Target, a heavy-metal-associated domain-containing protein from Rhodospirillales: MLNLKVEGINCGGCVSSIKKALAVAAPGAEVAVDIPTGAVKVTGAADRGKVVAAIEDAGYDVTGGVA

Starting antibody Fv, numbered sequentially along each chain: VH: EVQLLESGGGLVQPGGSLRLSCAASGFTSGYGPMSWVRQAPGKGLEWVSAILSLVGITYYADSVKGRFTISRDNSKNTLYLQMNSLRAEDTAVYYCAKFTFSKPEDTFWGQGTLVTVSS VL: DIQMTQSPSSLSASVGDRVTITCRASQSIDSALNWYQQKPGKAPKLLIYAADKLQSGVPSRFSGSGSGTDFTLTISSLQPEDFATYYCQQSYNESRTFGQGTKVEIK

Backbone model:
């Protein structure tokens, strides 16, 4: 399970964009996004590097996280 | 420093095809959305298409769906727009742009390339 | 696609005037709205992002407001260099649609 801190999440469209990118990068993973905190939880993905790269490819900064 | 340079514009007849290129330089990673935006002479800006460069998800304006295809060659750091079945209303300067949600200072535009669709 | 509608299409104003331009989205876009300035022959320049945040290097006479569907760009005291065309752009999703533009002319 990955717990990431992501900057720039401030609307429902942001959540949809992140989830679409992660559906490609981590197929089958469960994604929960908490807009107020910028927390992104990814369950069922082992590769943190691919998850971070996909979020950044969607246009958001990953600034932290507890693996 | 990031720079975007468009090429491939020109004169084409209705029903014809063109492929636009956008060479990107100064990127360290190449992540983030890349877009095509066009502007018809004397008219406003129109968003055309976007791609997420790494994951490859594509988006199109309704006016170009089925006719235009956006793609990226990551090995050449180059964005493409394949334009088929061109119409007079596609006549415009086409800009390559990079937009972000979290770093607005990282918004970049190319100089544009002119596409003229006329018999 | 999210449709963006600007008003007015054009306006004439004098140096020192307060100018107000509006933009309406076809659905709520929260605060995901940008304002651009474009001068003839040049690529657009970002002025305001996230509805009300001023881009670095942009004069403080520019301000933005609004959320949801209705947004406003204000120039508090128009300067000679502000005669240009202004566009709103939604940044709610990847289909970053623009308004049709507002031309601000000297009178």
């Amino acid at each position: 399970m990955l717990n990431l801190k992501v900057e720039g999440i401030n609307c429902g469209g942001c959540v949809s964009s992140i989830k679409k990118a992660l559906a490609v990068a981590a197929p089958g993973a469960e994604v929960a996004v908490d807009i107020p905190t910028g927390a992104v939880k990814v369950t069922g993905a082992a590769d943190r590097g691919k998850v971070v790269a996909a979020i950044e490819d969607a246009g958001y900064d990953v600034t932290g996280g507890v693996a | 420093e990031v720079q975007l340079l468009e090429s491939g514009g020109g004169l084409v007849q209705p029903g014809g095809s063109l492929r636009l290129s956008c060479a990107a330089s100064g990127f360290t990673s190449g992540y983030g959305p890349m877009s095509w935006v066009r502007q018809a002479p004397g008219k406003g800006l129109e968003w055309v298409s976007a791609i997420l460069s790494l994951v490859g998800i594509t988006y199109y304006a309704d006016s170009v769906k089925g006719r235009f295809t956006i793609s990226r060659d990551n090995s050449k750091n180059t964005l493409y727009l394949q334009m088929n079945s061109l119409r007079a209303e596609d006549t415009a300067v086409y800009y390559c742009a990079k937009f972000t949600f979290s770093k607005p200072e990282d918004t970049f535009w190319g100089q544009g390339t002119l596409v003229t669709v006329s018999s | 696609d999210i449709q963006m509608t600007q008003s007015p299409s054009s306006l004439s104003a004098s140096v020192g005037d307060r100018v107000t331009i509006t933009c309406r989205a076809s659905q709520s876009i929260d605060s995901a709205l940008n304002w651009y300035q474009q001068k003839p022959g040049k690529a657009p320049k970002l002025l305001i992002y996230a509805a009300d945040k001023l881009q670095s290097g942009v004069p403080s006479r520019f301000s933005g407001s609004g959320s949801g569907t209705d947004f406003t760009l204000t120039i508090s005291s128009l300067q000679p260099e502000d005669f240009a065309t202004y566009y709103c752009q939604q940044s709610y999703n990847e289909s970053r649609t623009f308004g049709q533009g507002t031309k601000v002319e000297i009178k």

All structures and changes in binding described here come from computation, not measurement.

## Variant 1: VH S53V + VL I29M

VH S53, in CDR-H2, hydrogen-bonds to target D57 through its backbone, while VL I29 has no consistent target contact. The variant comes out ahead of the starting design in the prediction and becomes the parent sequence.

VH V53 keeps the bond, which needs no serine hydroxyl, and VL M29 only grazes target C11. These contacts do not explain the gain or show which substitution supplies it.

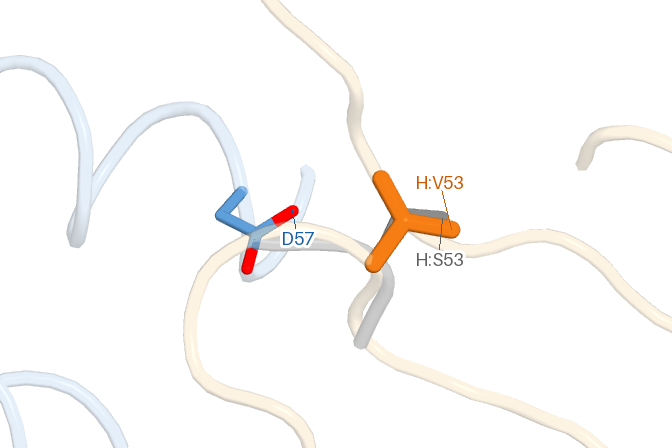
VH S53V beside target D57, with the old side chain gray, the new one orange and the target blue. Here and below, any dashes link polar atoms that lie close in one sampled model; a bond that most other predictions lack is treated as absent in the text.

## Variant 2: VH L52K + VL D30V

VH L52 rests against target D57 and A58. VL D30 contacts target C11 and hydrogen-bonds to the backbone of G12. Predicted binding is reduced, so the parent sequence stays.

VH K52 retains the leucine's contacts and adds hydrogen bonding to target S17. VL V30 merely brushes target N10, and VL Y92 loses contact with target G12. Valine cannot replace the aspartate's hydrogen bond, which may outweigh anything the lysine adds.

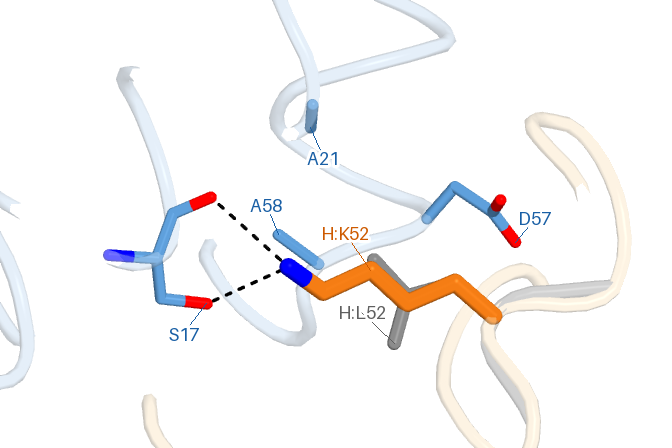
VH L52K with target S17, A21, D57 and A58.

## Variant 3: VH Y31L + V53R + L54S

VH Y31 lightly touches target D57. VH V53 and L54 bond to that aspartate through their backbones, and L54 also lies against it and target A53. Together the substitutions are predicted to weaken binding, and none is kept.

VH S54 adds a side-chain bond to target D57 and VH G30 gains a backbone bond, but VH R53 and V55 lose theirs. VH L31 makes only glancing contacts. The likely cost is a disturbed fit of CDR-H2 around the carboxylate.

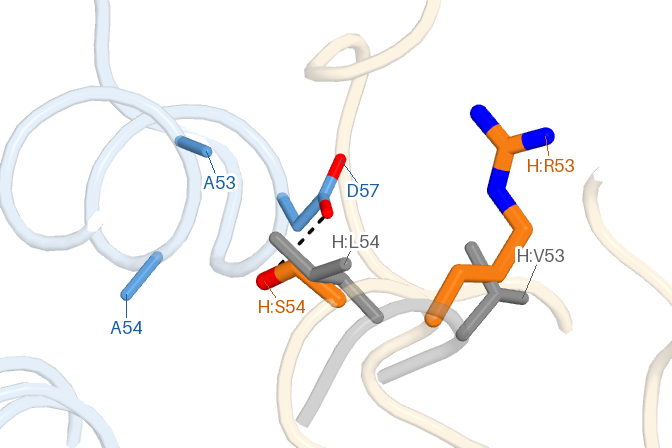
VH L54S and V53R with target A53, A54 and D57.

## Variant 4: VH P33L + VL D30G

VH P33 sits against target A58 and G59, and VL D30 engages target C11 and G12. The result is a large predicted loss, and the parent sequence stands.

The variant cannot be placed reliably on the target, so its contacts are unknown. Leucine may crowd a close-fitting spot and remove proline's rigidity, while glycine removes a hydrogen-bonding side chain.

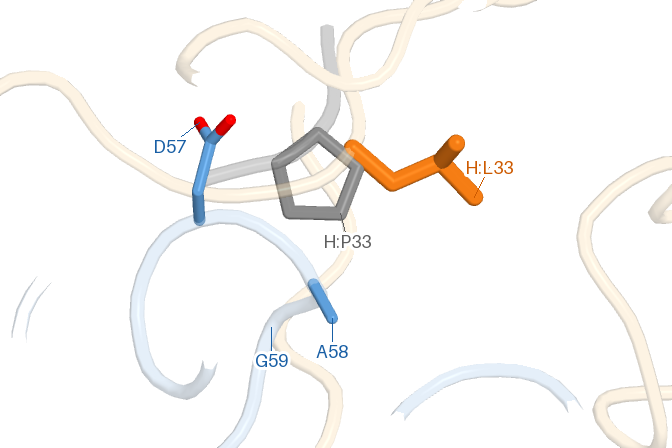
VH P33L laid onto the parent's pose, with target D57, A58 and G59.

## Variant 5: VH F101Y + VL D30S

VH F101, in CDR-H3, pairs backbone to backbone with target G59 and leans on G59 and Y60. VL D30 again starts from its contacts with target C11 and G12. This pair comes out behind in the prediction and is dropped.

VH Y101 reproduces the phenylalanine's contacts without finding a target partner for its hydroxyl. VL S30 trades the aspartate's contacts for a bond to the backbone of target N10. Either that trade or the unpaired hydroxyl could be responsible.

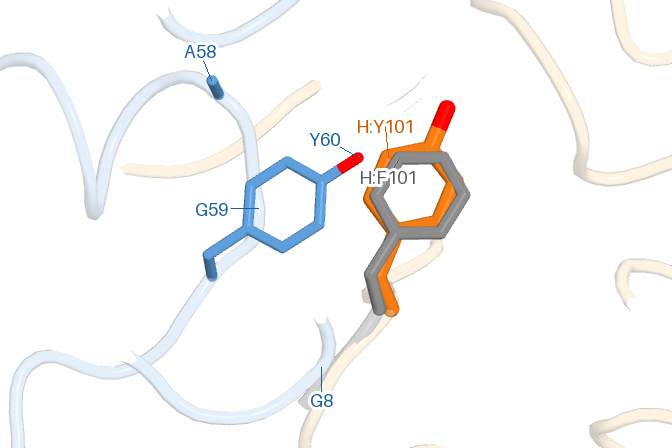
VH F101Y with target G8, A58, G59 and Y60.

## Variant 6: VH I57T + S102M

VH I57 covers K20 and V24 on a target helix, and VH S102 shares a backbone hydrogen bond with target G59. Predicted affinity decreases sharply, and neither substitution is kept.

The smaller, more polar VH T57 scarcely reaches target V24. VH M102 lies across target E7, G8 and Y60 but lacks the G59 bond, and VH F101 also loses its packing against that glycine. Lost hydrophobic contact and a crowded CDR-H3 may both contribute.

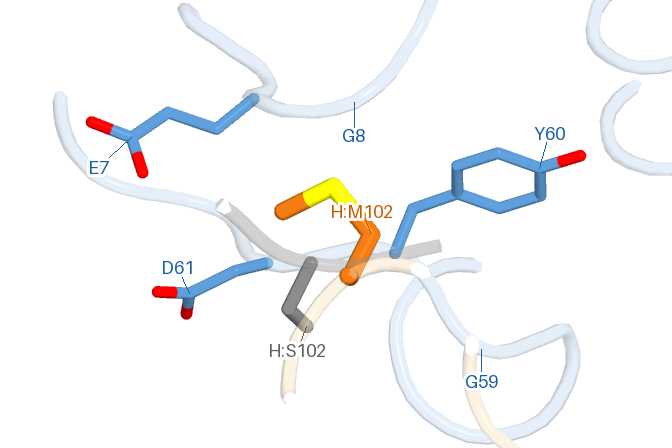
VH S102M with target E7, G8, G59, Y60 and D61.

## Variant 7: VH G32P + VH V55Q + VL D30E

The backbones of VH G32 and V55 bond to target D57, and V55 also meets target V24 and A54. VL D30 contacts target C11 and G12. Predicted binding is greatly reduced, leaving the parent sequence in place.

No dependable pose emerges. Proline could distort CDR-H1, glutamine brings a polar group to a nonpolar patch, and glutamate may overreach the aspartate's site, but these remain conjectures.

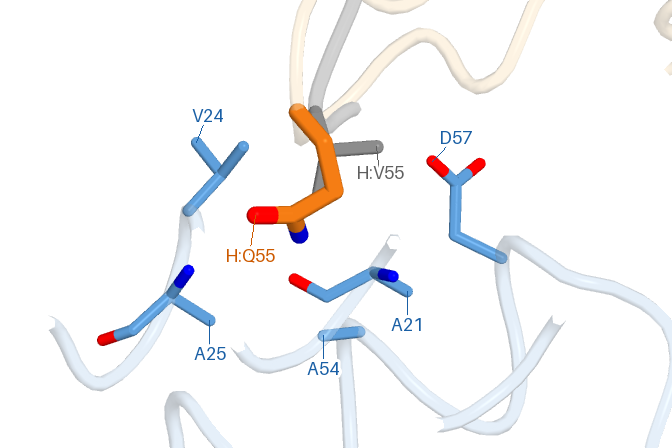
VH V55Q with target A21, V24, A25, A54 and D57.

## Variant 8: VH F101H + VL E94M

VH F101 contacts target G59 and Y60, while VL E94, in CDR-L3, hydrogen-bonds to target S17. The pair is predicted to strengthen binding, and both substitutions enter the parent sequence.

VH H101 preserves the backbone bond to target G59 and the Y60 contact, reaches C14, and hydrogen-bonds to N10 and the backbone of G8. Neighbouring VH S102 gains a bond to the backbone of target E7. VL M94 exchanges its polar contact for packing against target A58. Histidine plausibly suits this site by combining a flat ring with nitrogens that can pair with the target loop, though methionine may share the credit.

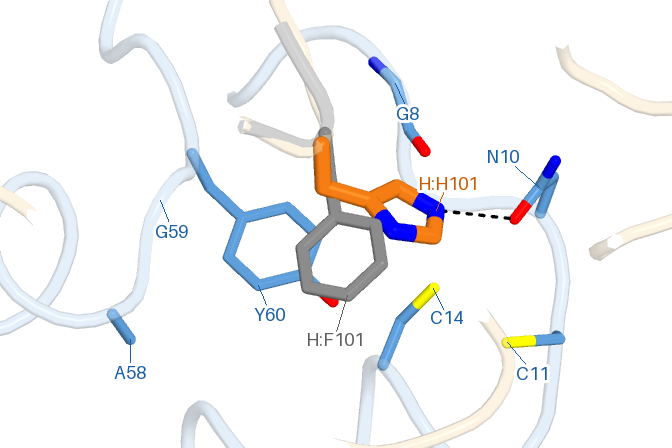
VH F101H with target G8, N10, C14, G59 and Y60.

## Variant 9: VH G32L + S102T

VH G32 bonds to target D57 through its backbone. VH S102 nestles among target E7, Y60 and D61, bonding to the backbones of E7, G59 and D61. Predicted affinity decreases, and the variant is set aside.

VH T102 retains all the serine's contacts. VH L32 loses the D57 bond, and VH Y31 no longer rests on target E56. This suggests that leucine's bulk unsettles CDR-H1, although a cost from threonine is not excluded.

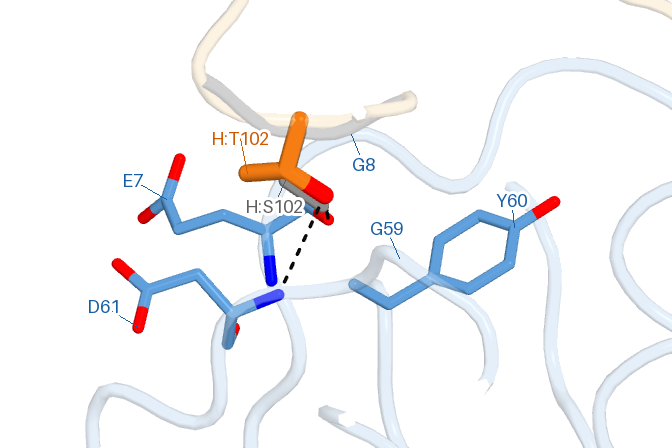
VH S102T with target E7, G8, G59, Y60 and D61.

## Variant 10: VH Y31W + L54I + T100S

VH Y31 lies against target A53, E56 and D57. VH L54 contacts target A53 and D57, and VH T100 skims target G59. Predicted binding is improved, and this variant becomes the parent sequence.

VH W31 has no persistent target contact, I54 keeps only the packing and backbone bond with target D57, and S100 still skims target G59. VH G32 also loses its D57 bond. The contacts do not account for the gain, but they suggest that those made by VH 31 and 32 are dispensable.

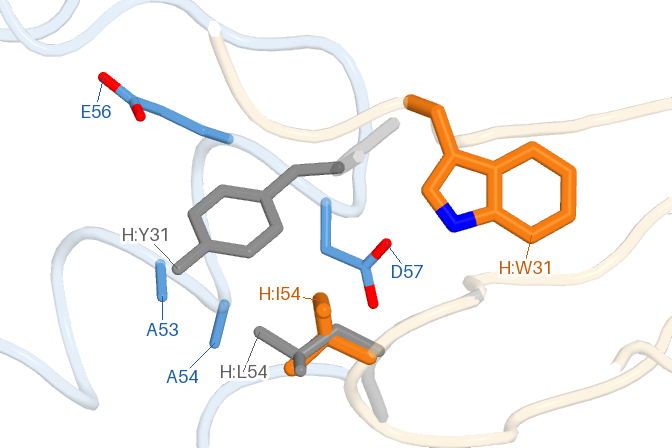
VH L54I and Y31W with target A53, A54, E56 and D57.

## Variant 11: VH G32A + VL S31T

VH G32 now only brushes target E56 and D57, as VL S31 does target N10. The prediction puts this variant behind the parent sequence, which is retained.

VL T31 gains backbone and side-chain hydrogen bonding to target N10, while VH A32 remains marginal. The contacts offer no clear reason for the loss. CDR-H1 may need a backbone shape that glycine adopts most easily.

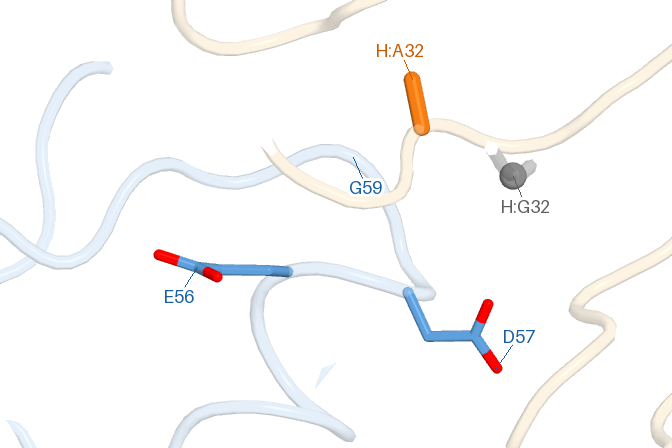
VH G32A with target E56, D57 and G59.

## Variant 12: VH V55F + VL A32K

VH V55 fits against target V24 and A54, and VL A32 against target C11. The substitutions are predicted to weaken binding substantially and are discarded.

VH F55 leaves target V24 and spreads over A25, A53, A54 and D57. VL K32 bonds to target N10, while VH H101 loses its bonds to target G8 and N10 and VH P33 loses target A58. Although other contacts appear, the larger residues probably shift the interface, and lysine may compete with histidine for the asparagine.

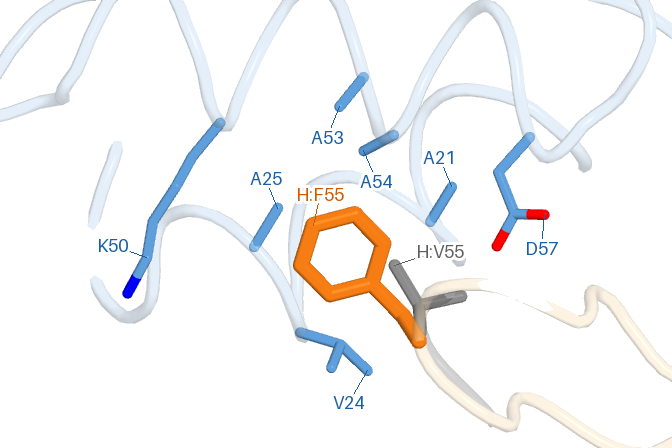
VH V55F with target V24, A25, A53, A54 and D57.

## Variant 13: VH G32Y + VH S102N + VL Y92S

VH G32 lies at the edge of target E56 and D57, and VH S102 bonds to the target backbone at E7, G59 and D61. VL Y92 covers target C11 through G13 and bonds to the G13 backbone. A large predicted loss follows, and the parent sequence stays.

VH Y32 gains packing against target E56, but VH N102 loses the serine's hydrogen bonds and VL S92 makes only faint contacts. Asparagine probably fits the serine's niche poorly, and serine seems too small to replace the tyrosine ring over the glycine-rich surface.

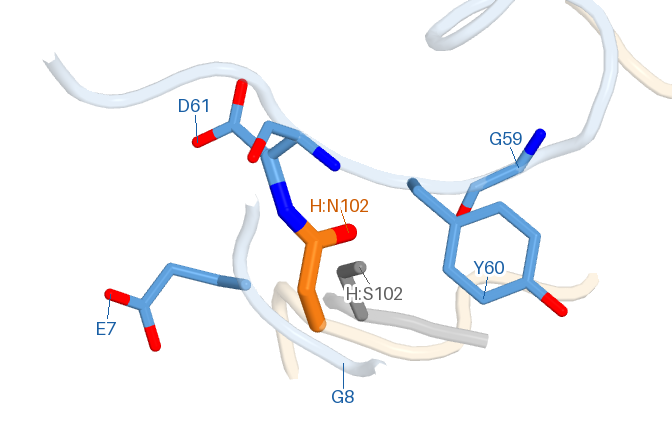
VH S102N with target E7, G8, G59, Y60 and D61.

## Variant 14: VH I54L + S102D

VH I54 contacts target D57, and VH S102 sits hydrogen-bonded between target E7 and D61. Predicted binding is reduced, so neither substitution carries forward.

VH L54 regains target A53, whereas VH D102 gives up the serine's whole network for contact with target G8. A carboxylate is probably unwelcome between acidic target residues, though the return to leucine may also cost something.

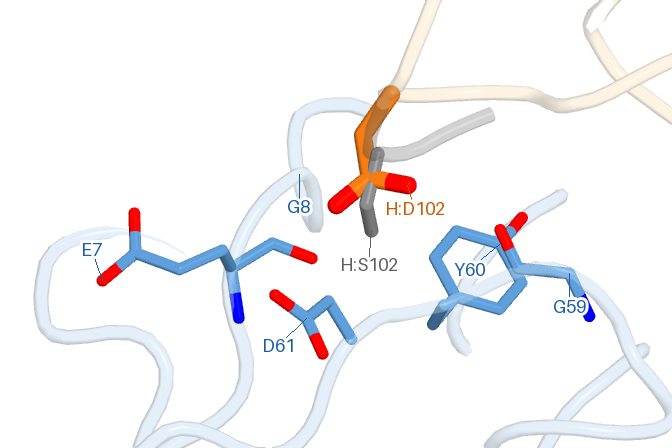
VH S102D with target E7, G8, G59, Y60 and D61.

## Variant 15: VH V55M + Y59W

VH V55 meets target V24 and A54, while VH Y59 just reaches target K20. The variant comes out behind in the prediction and is not adopted.

VH M55 keeps the valine's contacts and adds target A25, and VH W59 settles against target K20. The added contact leaves the loss unexplained. One possibility is the cost of immobilizing a flexible methionine where compact valine already fits.

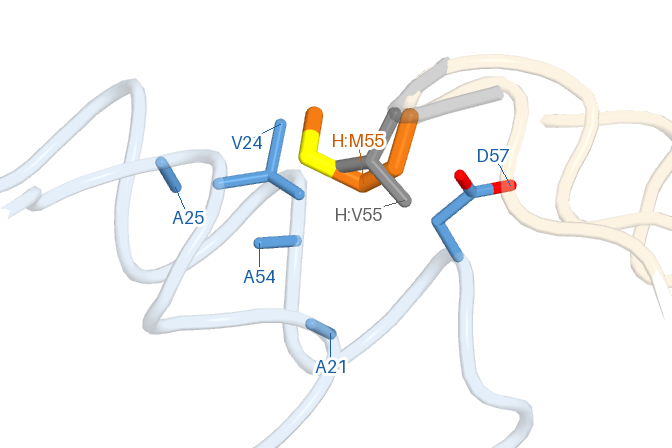
VH V55M with target A21, V24, A25, A54 and D57.

## Variant 16: VH V53S + I54L + H101N

VH V53 and I54 bond to target D57 through their backbones. VH H101 bonds to target G8, N10 and G59 and touches C14 and Y60. Predicted affinity decreases markedly, and the parent sequence is retained.

VH S53 and L54 preserve the D57 bonds. VH N101 contacts and hydrogen-bonds to target Y60 alone, and VH S102 loses its bond to target E7. Asparagine apparently cannot bridge the site as histidine does, although the accompanying reversions may contribute.

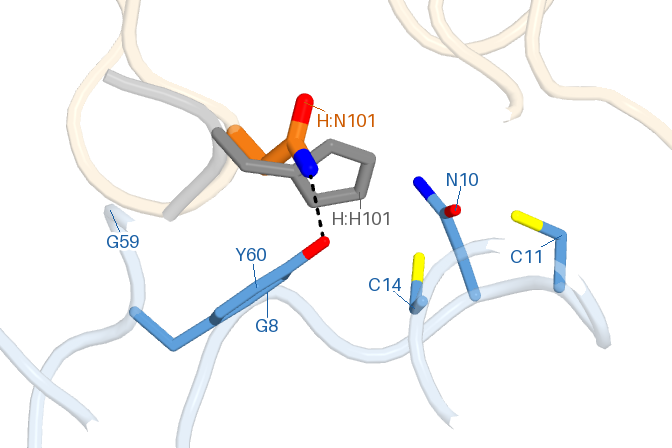
VH H101N with target G8, N10, C14, G59 and Y60.

## Final design

The best design is variant 10, carrying VH Y31W + S53V + L54I + T100S + F101H and VL I29M + E94M. It comes out far ahead of the starting design in the prediction, with a confidently modelled interface.

Final sequence: VH: EVQLLESGGGLVQPGGSLRLSCAASGFTSGWGPMSWVRQAPGKGLEWVSAILVIVGITYYADSVKGRFTISRDNSKNTLYLQMNSLRAEDTAVYYCAKFSHSKPEDTFWGQGTLVTVSS VL: DIQMTQSPSSLSASVGDRVTITCRASQSMDSALNWYQQKPGKAPKLLIYAADKLQSGVPSRFSGSGSGTDFTLTISSLQPEDFATYYCQQSYNMSRTFGQGTKVEIK

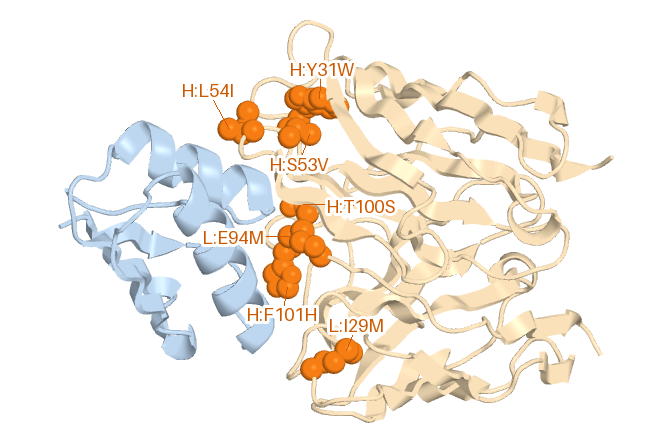
The whole final complex, with the target pale blue, the binder pale orange and side chains that differ from the start as orange spheres.

## What the target wants from a binder

Every variant combines substitutions, so preferences at single positions are inferences.

Along the target helices, the predictions favor a CDR-H2 whose backbone at VH 53 to 55 hydrogen-bonds to target D57. Aliphatic side chains suit this region: VH L52, V53 and I54 near the aspartate, V55 against target V24 and A54, and I57 across target K20 and V24. Nearby, they favor glycine at VH 32 and proline at VH 33, the latter against target A58 and G59.

In CDR-H3, they favor histidine at VH 101, a polar ring linking target G8 and N10 with Y60. VH 102 is best served by a small hydroxyl side chain that reaches the target backbone, with VH K103 alongside target D61. In the light chain, VL D30, a small A32 and an aromatic Y92 cover target C11 through G13, while nonpolar VL M94 meets target A58.

The predictions disfavor variants that enlarge VH 32 or 55, put a long, amide or acidic side chain at VH 102, shrink VH I57 or VL Y92, or replace VH P33 or VL D30. Extra contacts alone do not reliably improve predicted binding, especially when they displace existing hydrogen bonds.